# A nanobody against a copper chaperone from Xylophilus ampelinus

Target, the copper chaperone or possibly one domain of it: MSARAARAGGPVSPFFREVSMRQKFEVSGMSCAHCSQAVQDAVQAIDPQAQVTVDLPTGQVDVLSEHPRESLRLAIENAGYRAA

Starting binder, a nanobody of 122 residues: QVQLQESGGGLVQAGGSLRLSCAKSGRGAFVYLTGWFRQAPGKEREFVAAINVIEGTTNYADSVKGRFTILRDKGMNTAYLQMNSLEPEDTAVYYCAATKEREFREENIDFWGQGTQVTVSS

Backbone model:
């Protein structure tokens, strides 16, 4: 029933339209599901409001945040992963 | 497995200086606070210093304020304890510690190092 409403998207949230706040990272060393949570926790320690998407098969991590890319990258590396 | 490895301990004369290092390795856990406890012979383990690995804010035990400085590198994987004006009372095993919690208390520590001996002779 309500599942139809969830299909309207795909595009960028209007909330962050005007700024280069989408940060993409290639992250290696993520071999399991709890690795995704560790990366999310690391980013959200920097920015509790960050929206984080982890694609484990590719190692792609997308972060919507107003914080500097380098700070987000270093947080991911603090969790034990290499981030580029 | 997150692991902590201390280095830099040793023997030093009173008034001297040492720098301890604590390197974090392993995967799967972000730590919010890193720091040091110490345990002198016959005493309880006590807090020494802590640093927030992101914001860089620091806290110190009163007994070491002004003499010890805790630092982190930009990579957030290594913390240092610079110990100046060392006194015989600073003789102890120094333990690196890290926690996912926002308070650096012994009961909240998630990861401990094996300890490094610091001996201050007069």
């Amino acid at each position: 029933m309500s599942a139809r409403a969830a299909r309207a998207g795909g595009p960028v949230s209007p909330f962050f339209r005007e700024v280069s706040m989408r940060q993409k990272f290639e992250v290696s060393g993520m071999s399991c599901a709890h690795c995704s949570q560790a990366v999310q926790d690391a980013v959200q320690a920097i920015d509790p409001q960050a929206q984080v998407t982890v694609d484990l098969p590719t190692g792609q991590v997308d972060v919507l945040s107003e914080h500097p890319r380098e700070s987000l990258r270093l947080a991911i590396e603090n969790a034990g992963y290499r981030a580029a | 497995q997150v692991q902590l490895q201390e280095s830099g301990g040793g023997l030093v004369q009173a008034g001297g200086s040492l720098r301890l290092s604590c390197a974090k390795s392993g995967r799967g856990a972000f730590v919010y606070l890193t720091g040091w406890f110490r345990q002198a012979p016959g005493k309880e383990r006590e807090f020494v210093a802590a640093i927030n690995v992101i914001e860089g804010t620091t806290n110190y035990a009163d007994s070491v304020k002004g003499r010890f400085t805790i630092l982190r590198d930009k990579g957030m994987n290594t913390a240092y304890l610079q110990m100046n004006s060392l006194e015989p009372e600073d003789t102890a095993v120094y333990y690196c510690a890290a926690t996912k919690e926002r308070e650096f208390r012994e009961e909240n520590i998630d990861f401990w190092g094996q300890g490094t001996q610091v001996t201050v002779s007069s």

The site lay mostly on two helical stretches of the target. One contributed Ala38, Ala42, Ala45 and Ile46, and the other Ser71, Leu74, Ala75, Glu77, Asn78 and Ala79, with the loop residues Gly29, Gly80 and Tyr81 alongside. All structures and all changes in binding were computed, and none was confirmed by measurement.

Numbering runs sequentially along each chain, without an antibody scheme, and residues below belong to the binder unless marked as the target's. Each mutant was built on, and compared with, the best design so far, called the baseline.

## The CDR1 and CDR2 loops

The first mutant, G28E+F30V, put an acid in place of a glycine and shrank an aromatic side chain in CDR1. The starting design could not be placed reliably on the target, so neither old residue had known contacts. In silico, the pair lowered affinity. The mutant's position was just as uncertain, leaving no contacts to explain the decline.

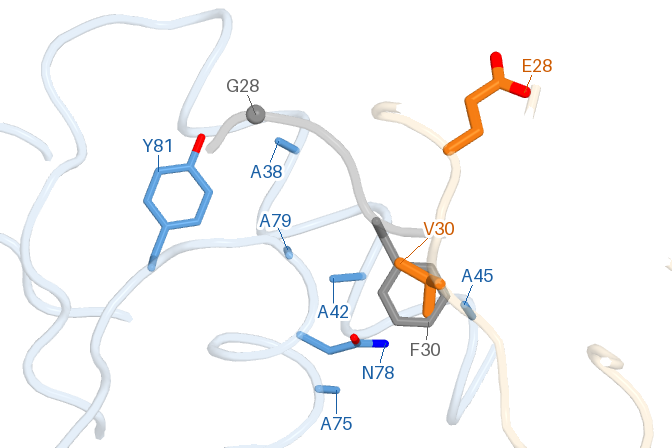
G28E+F30V near target Ala42, Ala75, Asn78 and Ala79, with old side chains in gray, new ones in orange and target residues in blue. In every panel, a dashed line is a polar contact in that particular model; the discussion ignores those that don't recur across predictions.

G28K+V31I gave position 28 a positive charge and lengthened Val31 by one carbon, again with no known contacts to start from. In this mutant, predicted recognition of the target was poorer than in the baseline. No dependable pose emerged, and the two effects could not be separated.

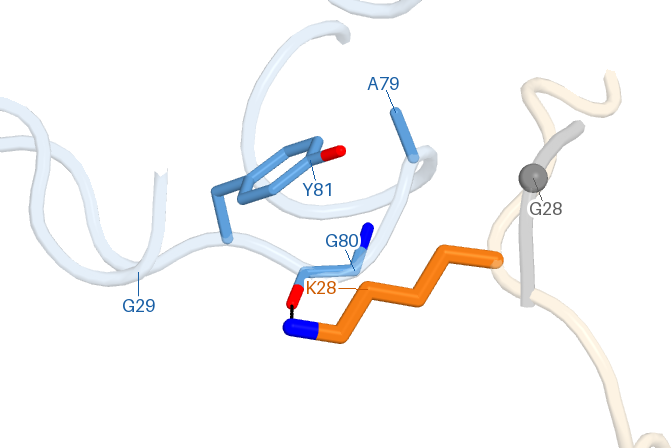
G28K near target Gly29, Ala79, Gly80 and Tyr81, with the old binder laid onto the new pose.

G28M+F30L put aliphatic, hydrophobic side chains at two of the same unplaced positions. The bottom line was poorer predicted binding, and the placement stayed unresolved. Acidic, basic and hydrophobic replacements had now all accompanied a decline at position 28, hinting that glycine itself was useful, though each came with a second change.

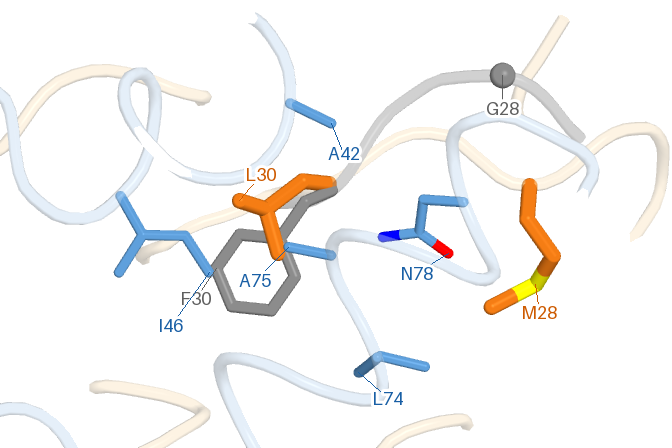
G28M+F30L near target Ala42, Ile46, Leu74, Ala75 and Asn78, with the old binder laid onto the new pose.

N52K exchanged a neutral amide in CDR2, also without known contacts, for a longer, charged side chain. In silico, affinity was about the same. The model still could not settle on a pose, and Asn52 was retained.

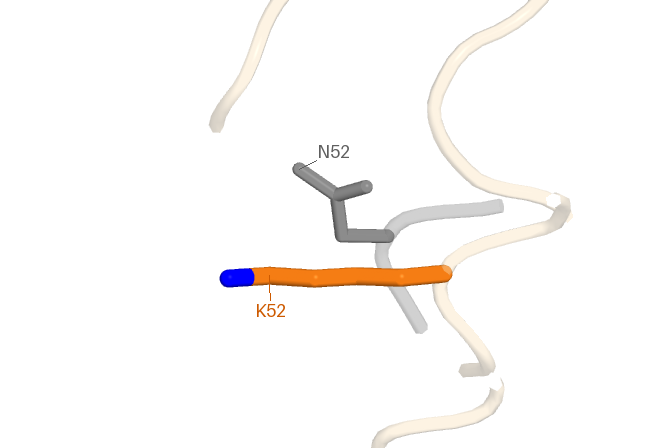
N52K, with no target residue close enough to be drawn.

R27K+I54M kept a positive charge in CDR1 and swapped a branched hydrophobic residue in CDR2 for an unbranched one. Neither old residue had an established partner. Predicted recognition was greatly improved, and this mutant became the baseline.

The binder now took up a well-defined position. Lys27 hydrogen-bonded to the backbone of target Gly29 and lay against target Gly80 and Tyr81, while Met54 nestled against target Ile46, Leu74 and Ala75. Lysine offers a hydrocarbon stem for packing and a charged tip for hydrogen bonding, and flexible methionine can follow an uneven nonpolar surface. Both plausibly helped, but their shares were unknown.

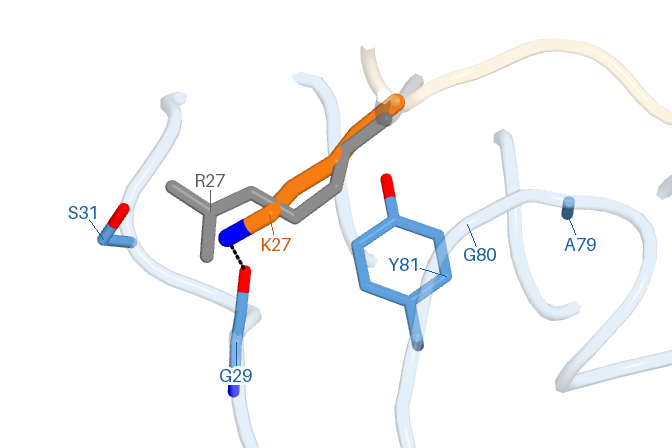
R27K beside target Gly29, Ser31, Ala79, Gly80 and Tyr81.

## The face opposite the target's helices

M54L replaced the methionine resting on target Ile46, Leu74 and Ala75 with a residue of similar size and hydrophobicity. The bottom line was much poorer predicted binding. Leu54 reached only target Ile46. Its shorter, forked side chain apparently could not span both helices, suggesting that shape mattered here as well as hydrophobicity.

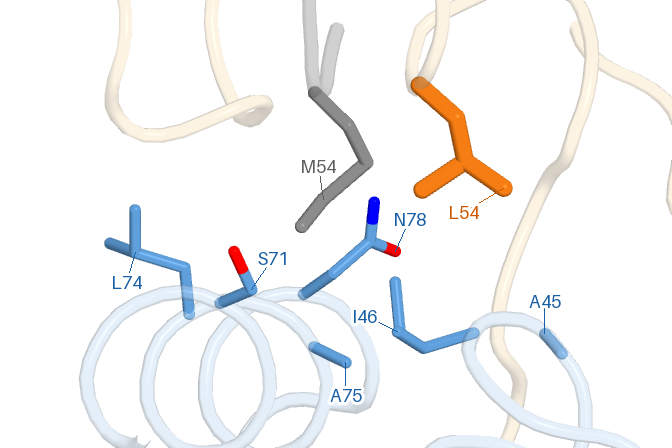
M54L among target Ala45, Ile46, Leu74, Ala75 and Asn78.

F30G removed the CDR1 ring that lay across target Ala42, Ala45, Ile46, Ala75 and Asn78. In silico, affinity fell steeply, and the binder no longer had a reliable pose. Alanines on neighboring helices leave a shallow nonpolar surface that a broad ring can cover. Losing that cover probably caused the fall, in keeping with the earlier mutants carrying the smaller valine or leucine.

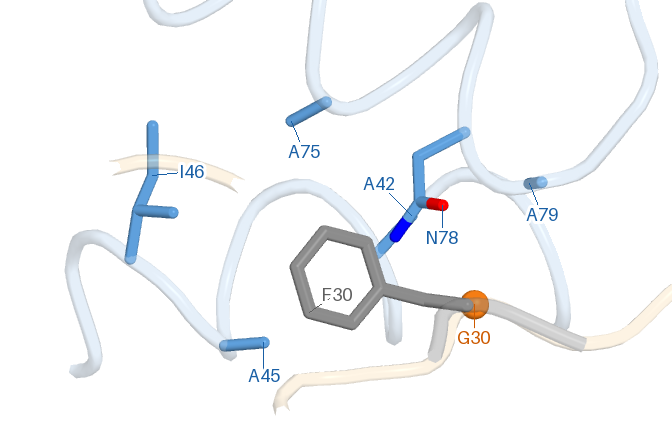
F30G opposite target Ala42, Ala45, Ile46, Ala75 and Asn78.

G28L added a side chain to the glycine whose backbone hydrogen-bonded to the backbone of target Ala79. Predicted recognition was far poorer than in the baseline, and the pose became uncertain. Glycine permits close approach and backbone angles that other residues resist. A need for either would account for this single replacement and fit all the earlier ones at position 28.

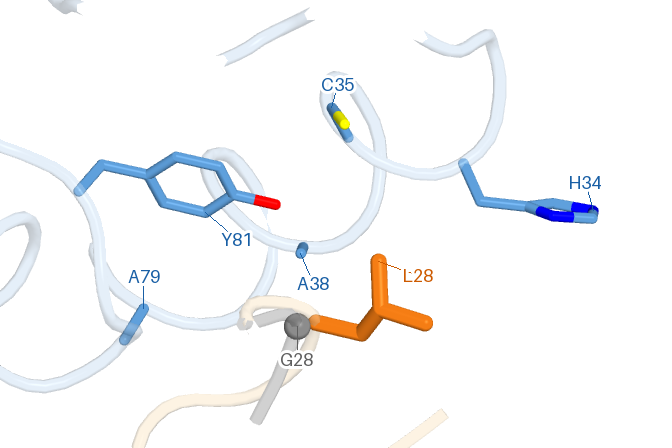
G28L near target His34, Cys35, Ala38, Ala79 and Tyr81.

## The rim of the interface

R102L, in CDR3, replaced an arginine that hydrogen-bonded to the backbone of target Ala45. The bottom line was improved predicted binding, and Leu102 entered the baseline. The pose shifted, Leu102 met target Ala8, and Tyr32 took over hydrogen bonding to the backbone of target Ala45. The gain may have come from this rearrangement more than from leucine itself.

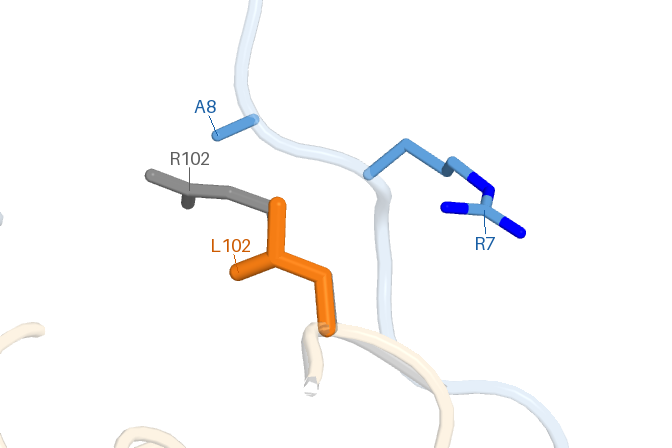
R102L near target Arg7 and Ala8, with the old binder laid onto the new pose.

N59Y enlarged a CDR2 residue that only grazed target Ala5 and Ala6. In silico, affinity was essentially unaltered, and Asn59 stayed. Tyr59 found no lasting partner, so the position seemed to contribute little with either side chain.

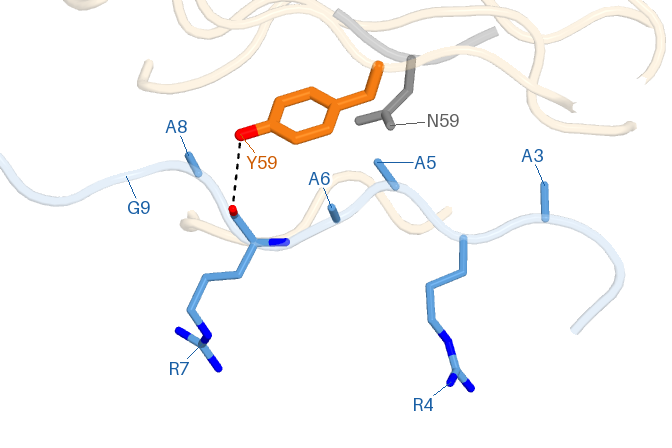
N59Y near the target stretch from Ala3 to Gly9.

G26K+F104L changed two lightly engaged residues: Gly26 in CDR1 brushed target Ala79 and Gly80, and Phe104 in CDR3 brushed target Ala5. Predicted recognition was much poorer than in the baseline, and the mutant could not be placed with confidence. Such faint contacts did not explain so large a loss. Either residue might have supported the shape of its loop.

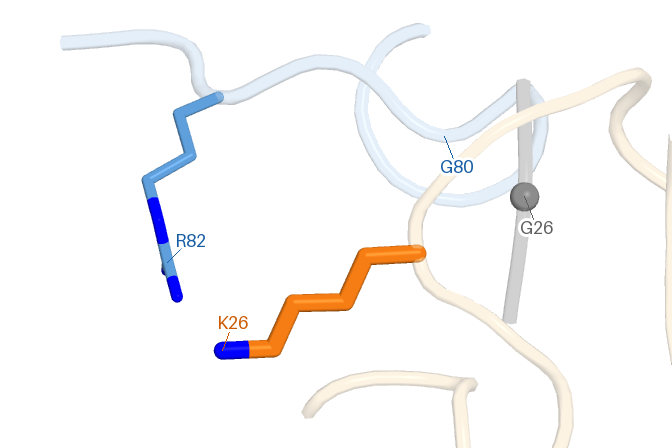
G26K near target Gly80 and Arg82, with the mutant laid onto the earlier design's pose.

L33Y introduced an aromatic ring at a CDR1 position that had no persistent contact with the target. The bottom line was improved predicted binding, so Tyr33 was carried forward. It made no persistent contact either, while the pose shifted and Met54 lost its packing against target Asn78. The contacts did not account for the gain, though an indirect effect on loop arrangement was possible.

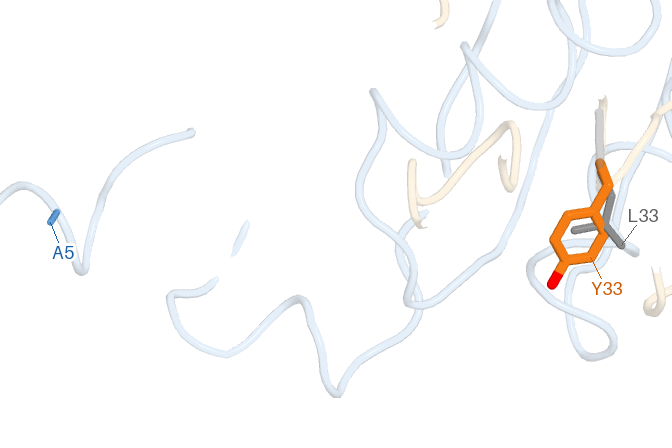
L33Y with target Ala5 nearby.

## CDR1 and its neighboring loops

V31D placed a negative charge on the residue whose backbone hydrogen-bonded to target Asn78. In silico, affinity dropped sharply, and no trustworthy pose remained. Aspartate has the same backbone groups as valine, so the cause probably lay in the side chain. A carboxylate may have been costly to strip of water beside this largely nonpolar surface, or may have reshaped the loop.

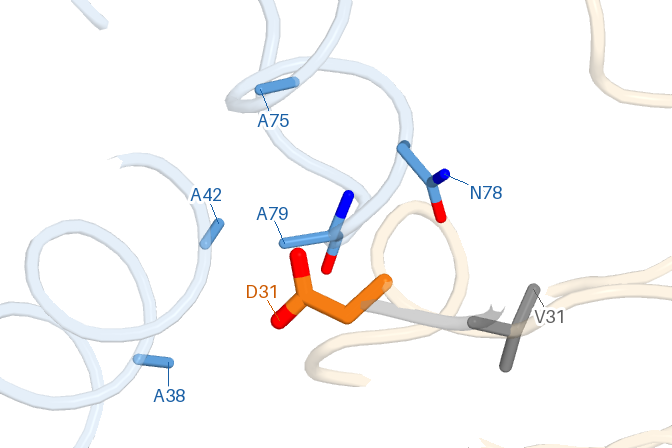
V31D near target Ala42, Ala75, Asn78 and Ala79, with the mutant laid onto the earlier design's pose.

K27R+A29L restored the original arginine and enlarged a nearby alanine. Lys27 had hydrogen-bonded to the backbone of target Gly29 and packed against target Gly29, Gly80 and Tyr81, whereas Ala29 had just skimmed target Asn78 and Ala79. Predicted recognition was far poorer than in the baseline, with the binder's position again undefined. Arginine's broad tip may have fitted less well, as the unplaced starting design also hinted, but crowding by Leu29 was equally possible.

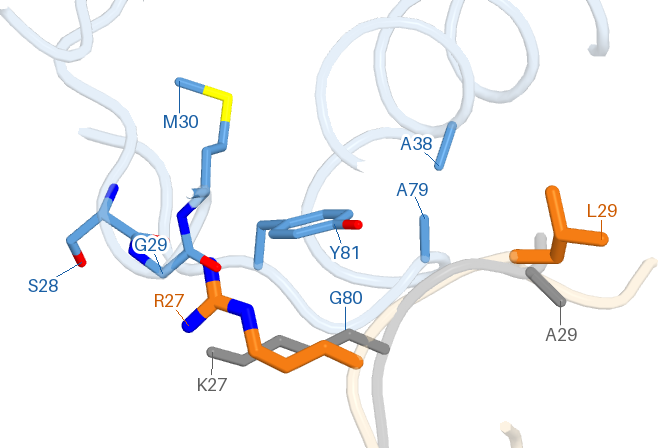
K27R+A29L near target Gly29, Ala79, Gly80 and Tyr81, with the mutant laid onto the earlier design's pose.

L102R returned arginine to CDR3, where Leu102 by now had no steady partner. The bottom line was improved predicted binding, and the mutant became the baseline. Arg102 only grazed target Ala45, but Met54 regained target Asn78 and the framework residue Met76 settled against target Glu77. The opposite replacement had been favored before Tyr33 arrived, so the preference at position 102 apparently depended on its surroundings and on how the whole binder sat.

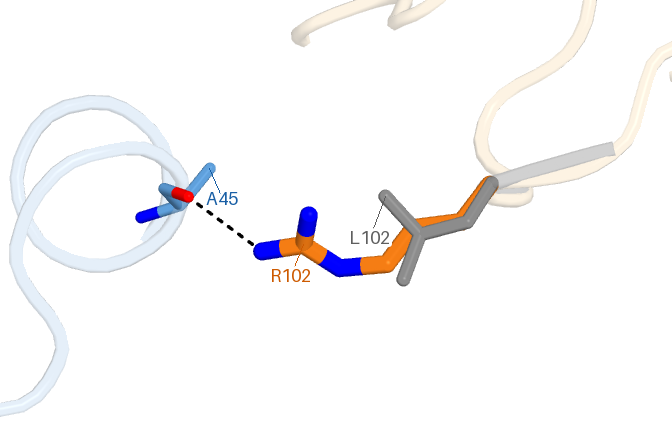
L102R beside target Ala45.

R102Y exchanged that arginine, lightly touching target Ala45, for an uncharged aromatic residue. In silico, affinity decreased. Tyr102 held no stable contact, and Met76 came away from target Glu77. Position 102 again seemed to act through packing elsewhere.

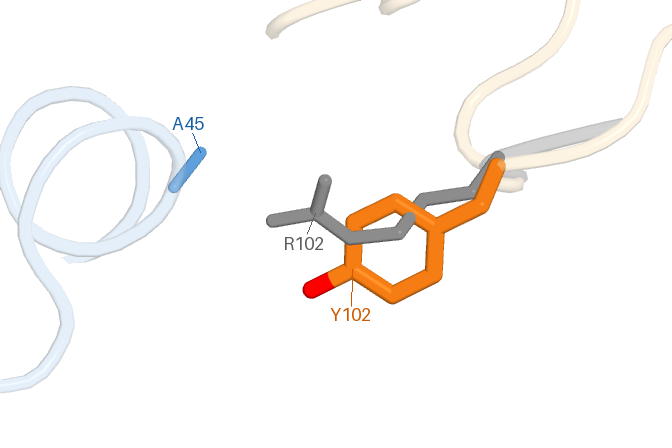
R102Y beside target Ala45.

K27Y+M54Y put rings in place of two flexible side chains. Lys27 had engaged target Gly29, Gly80 and Tyr81, and Met54 had covered target Ile46, Leu74, Ala75 and Asn78. Predicted recognition was much poorer than in the baseline, and the model lost its defined pose. A stiff, bulky tyrosine may have been unable to mimic lysine's reach or methionine's fit, but either replacement alone could have been responsible.

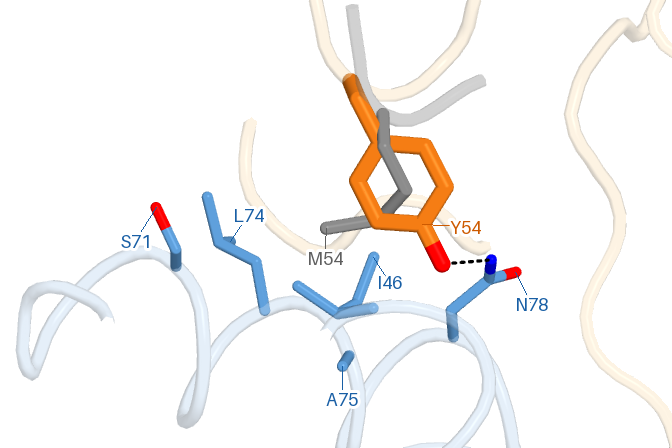
M54Y among target Ile46, Ser71, Leu74, Ala75 and Asn78.

V31F+Y32L enlarged Val31, whose backbone hydrogen-bonded to target Asn78, and removed the ring of Tyr32, which brushed target Ala45. The bottom line was much poorer predicted binding. Phe31 kept the backbone bond, but Leu32 had no consistent contact, Lys27 lost its packing on target Gly29, and Met76 left target Glu77. These distant losses suggested that one or both replacements disturbed the binder's seating, which the surviving bond could not offset.

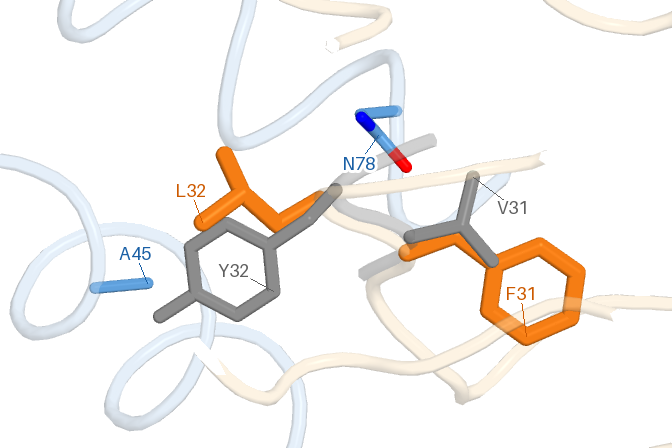
V31F+Y32L near target Ala45 and Asn78.

## The whole interface

The best design overall came from the L102R step and differed from the start by R27K+L33Y+I54M. It had a confidently modelled interface and far better predicted binding than the starting nanobody.

Final sequence: QVQLQESGGGLVQAGGSLRLSCAKSGKGAFVYYTGWFRQAPGKEREFVAAINVMEGTTNYADSVKGRFTILRDKGMNTAYLQMNSLEPEDTAVYYCAATKEREFREENIDFWGQGTQVTVSS

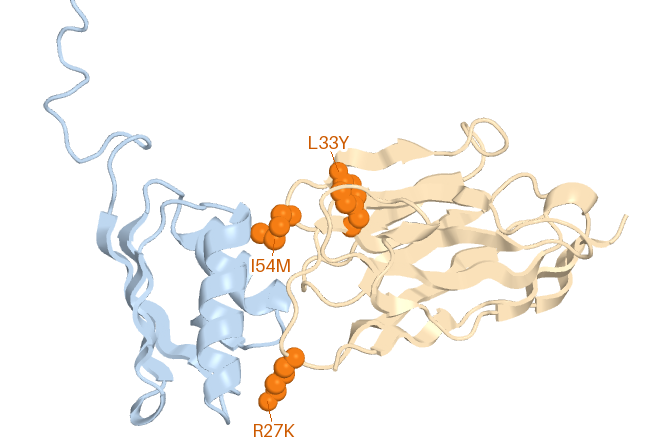
The final complex, with the target in pale blue, the binder in pale orange and side chains that differ from the start as orange spheres.

The predictions favored a binder that covered the target's helices with well-shaped hydrophobic side chains: a broad ring at Phe30 over target Ala42, Ala45, Ile46, Ala75 and Asn78, and a long, unbranched Met54 reaching from target Ile46 to Leu74, Ala75 and Asn78. Framework Met76 added packing against target Leu74, Glu77 and Asn78.

The modelled hydrogen bonds all used backbone on at least one side. Lys27, with its slender stem along target Gly80 and Tyr81, bonded to the backbone of target Gly29, and framework Lys24 to that of target Asn78. The backbone of Gly28 paired with target Ala79, and that of the small, nonpolar Val31 with target Asn78. Away from this core, the predictions favored Tyr33 together with Arg102, apparently for indirect reasons.

They disfavored giving position 28 a side chain, stripping the ring from position 30, and putting aspartate at 31, leucine at 54 or tyrosine at 102. Paired replacements also argued, less directly, against bulkier residues at positions 26, 27, 29, 31 and 54, and against losing the rings at 32 and 104.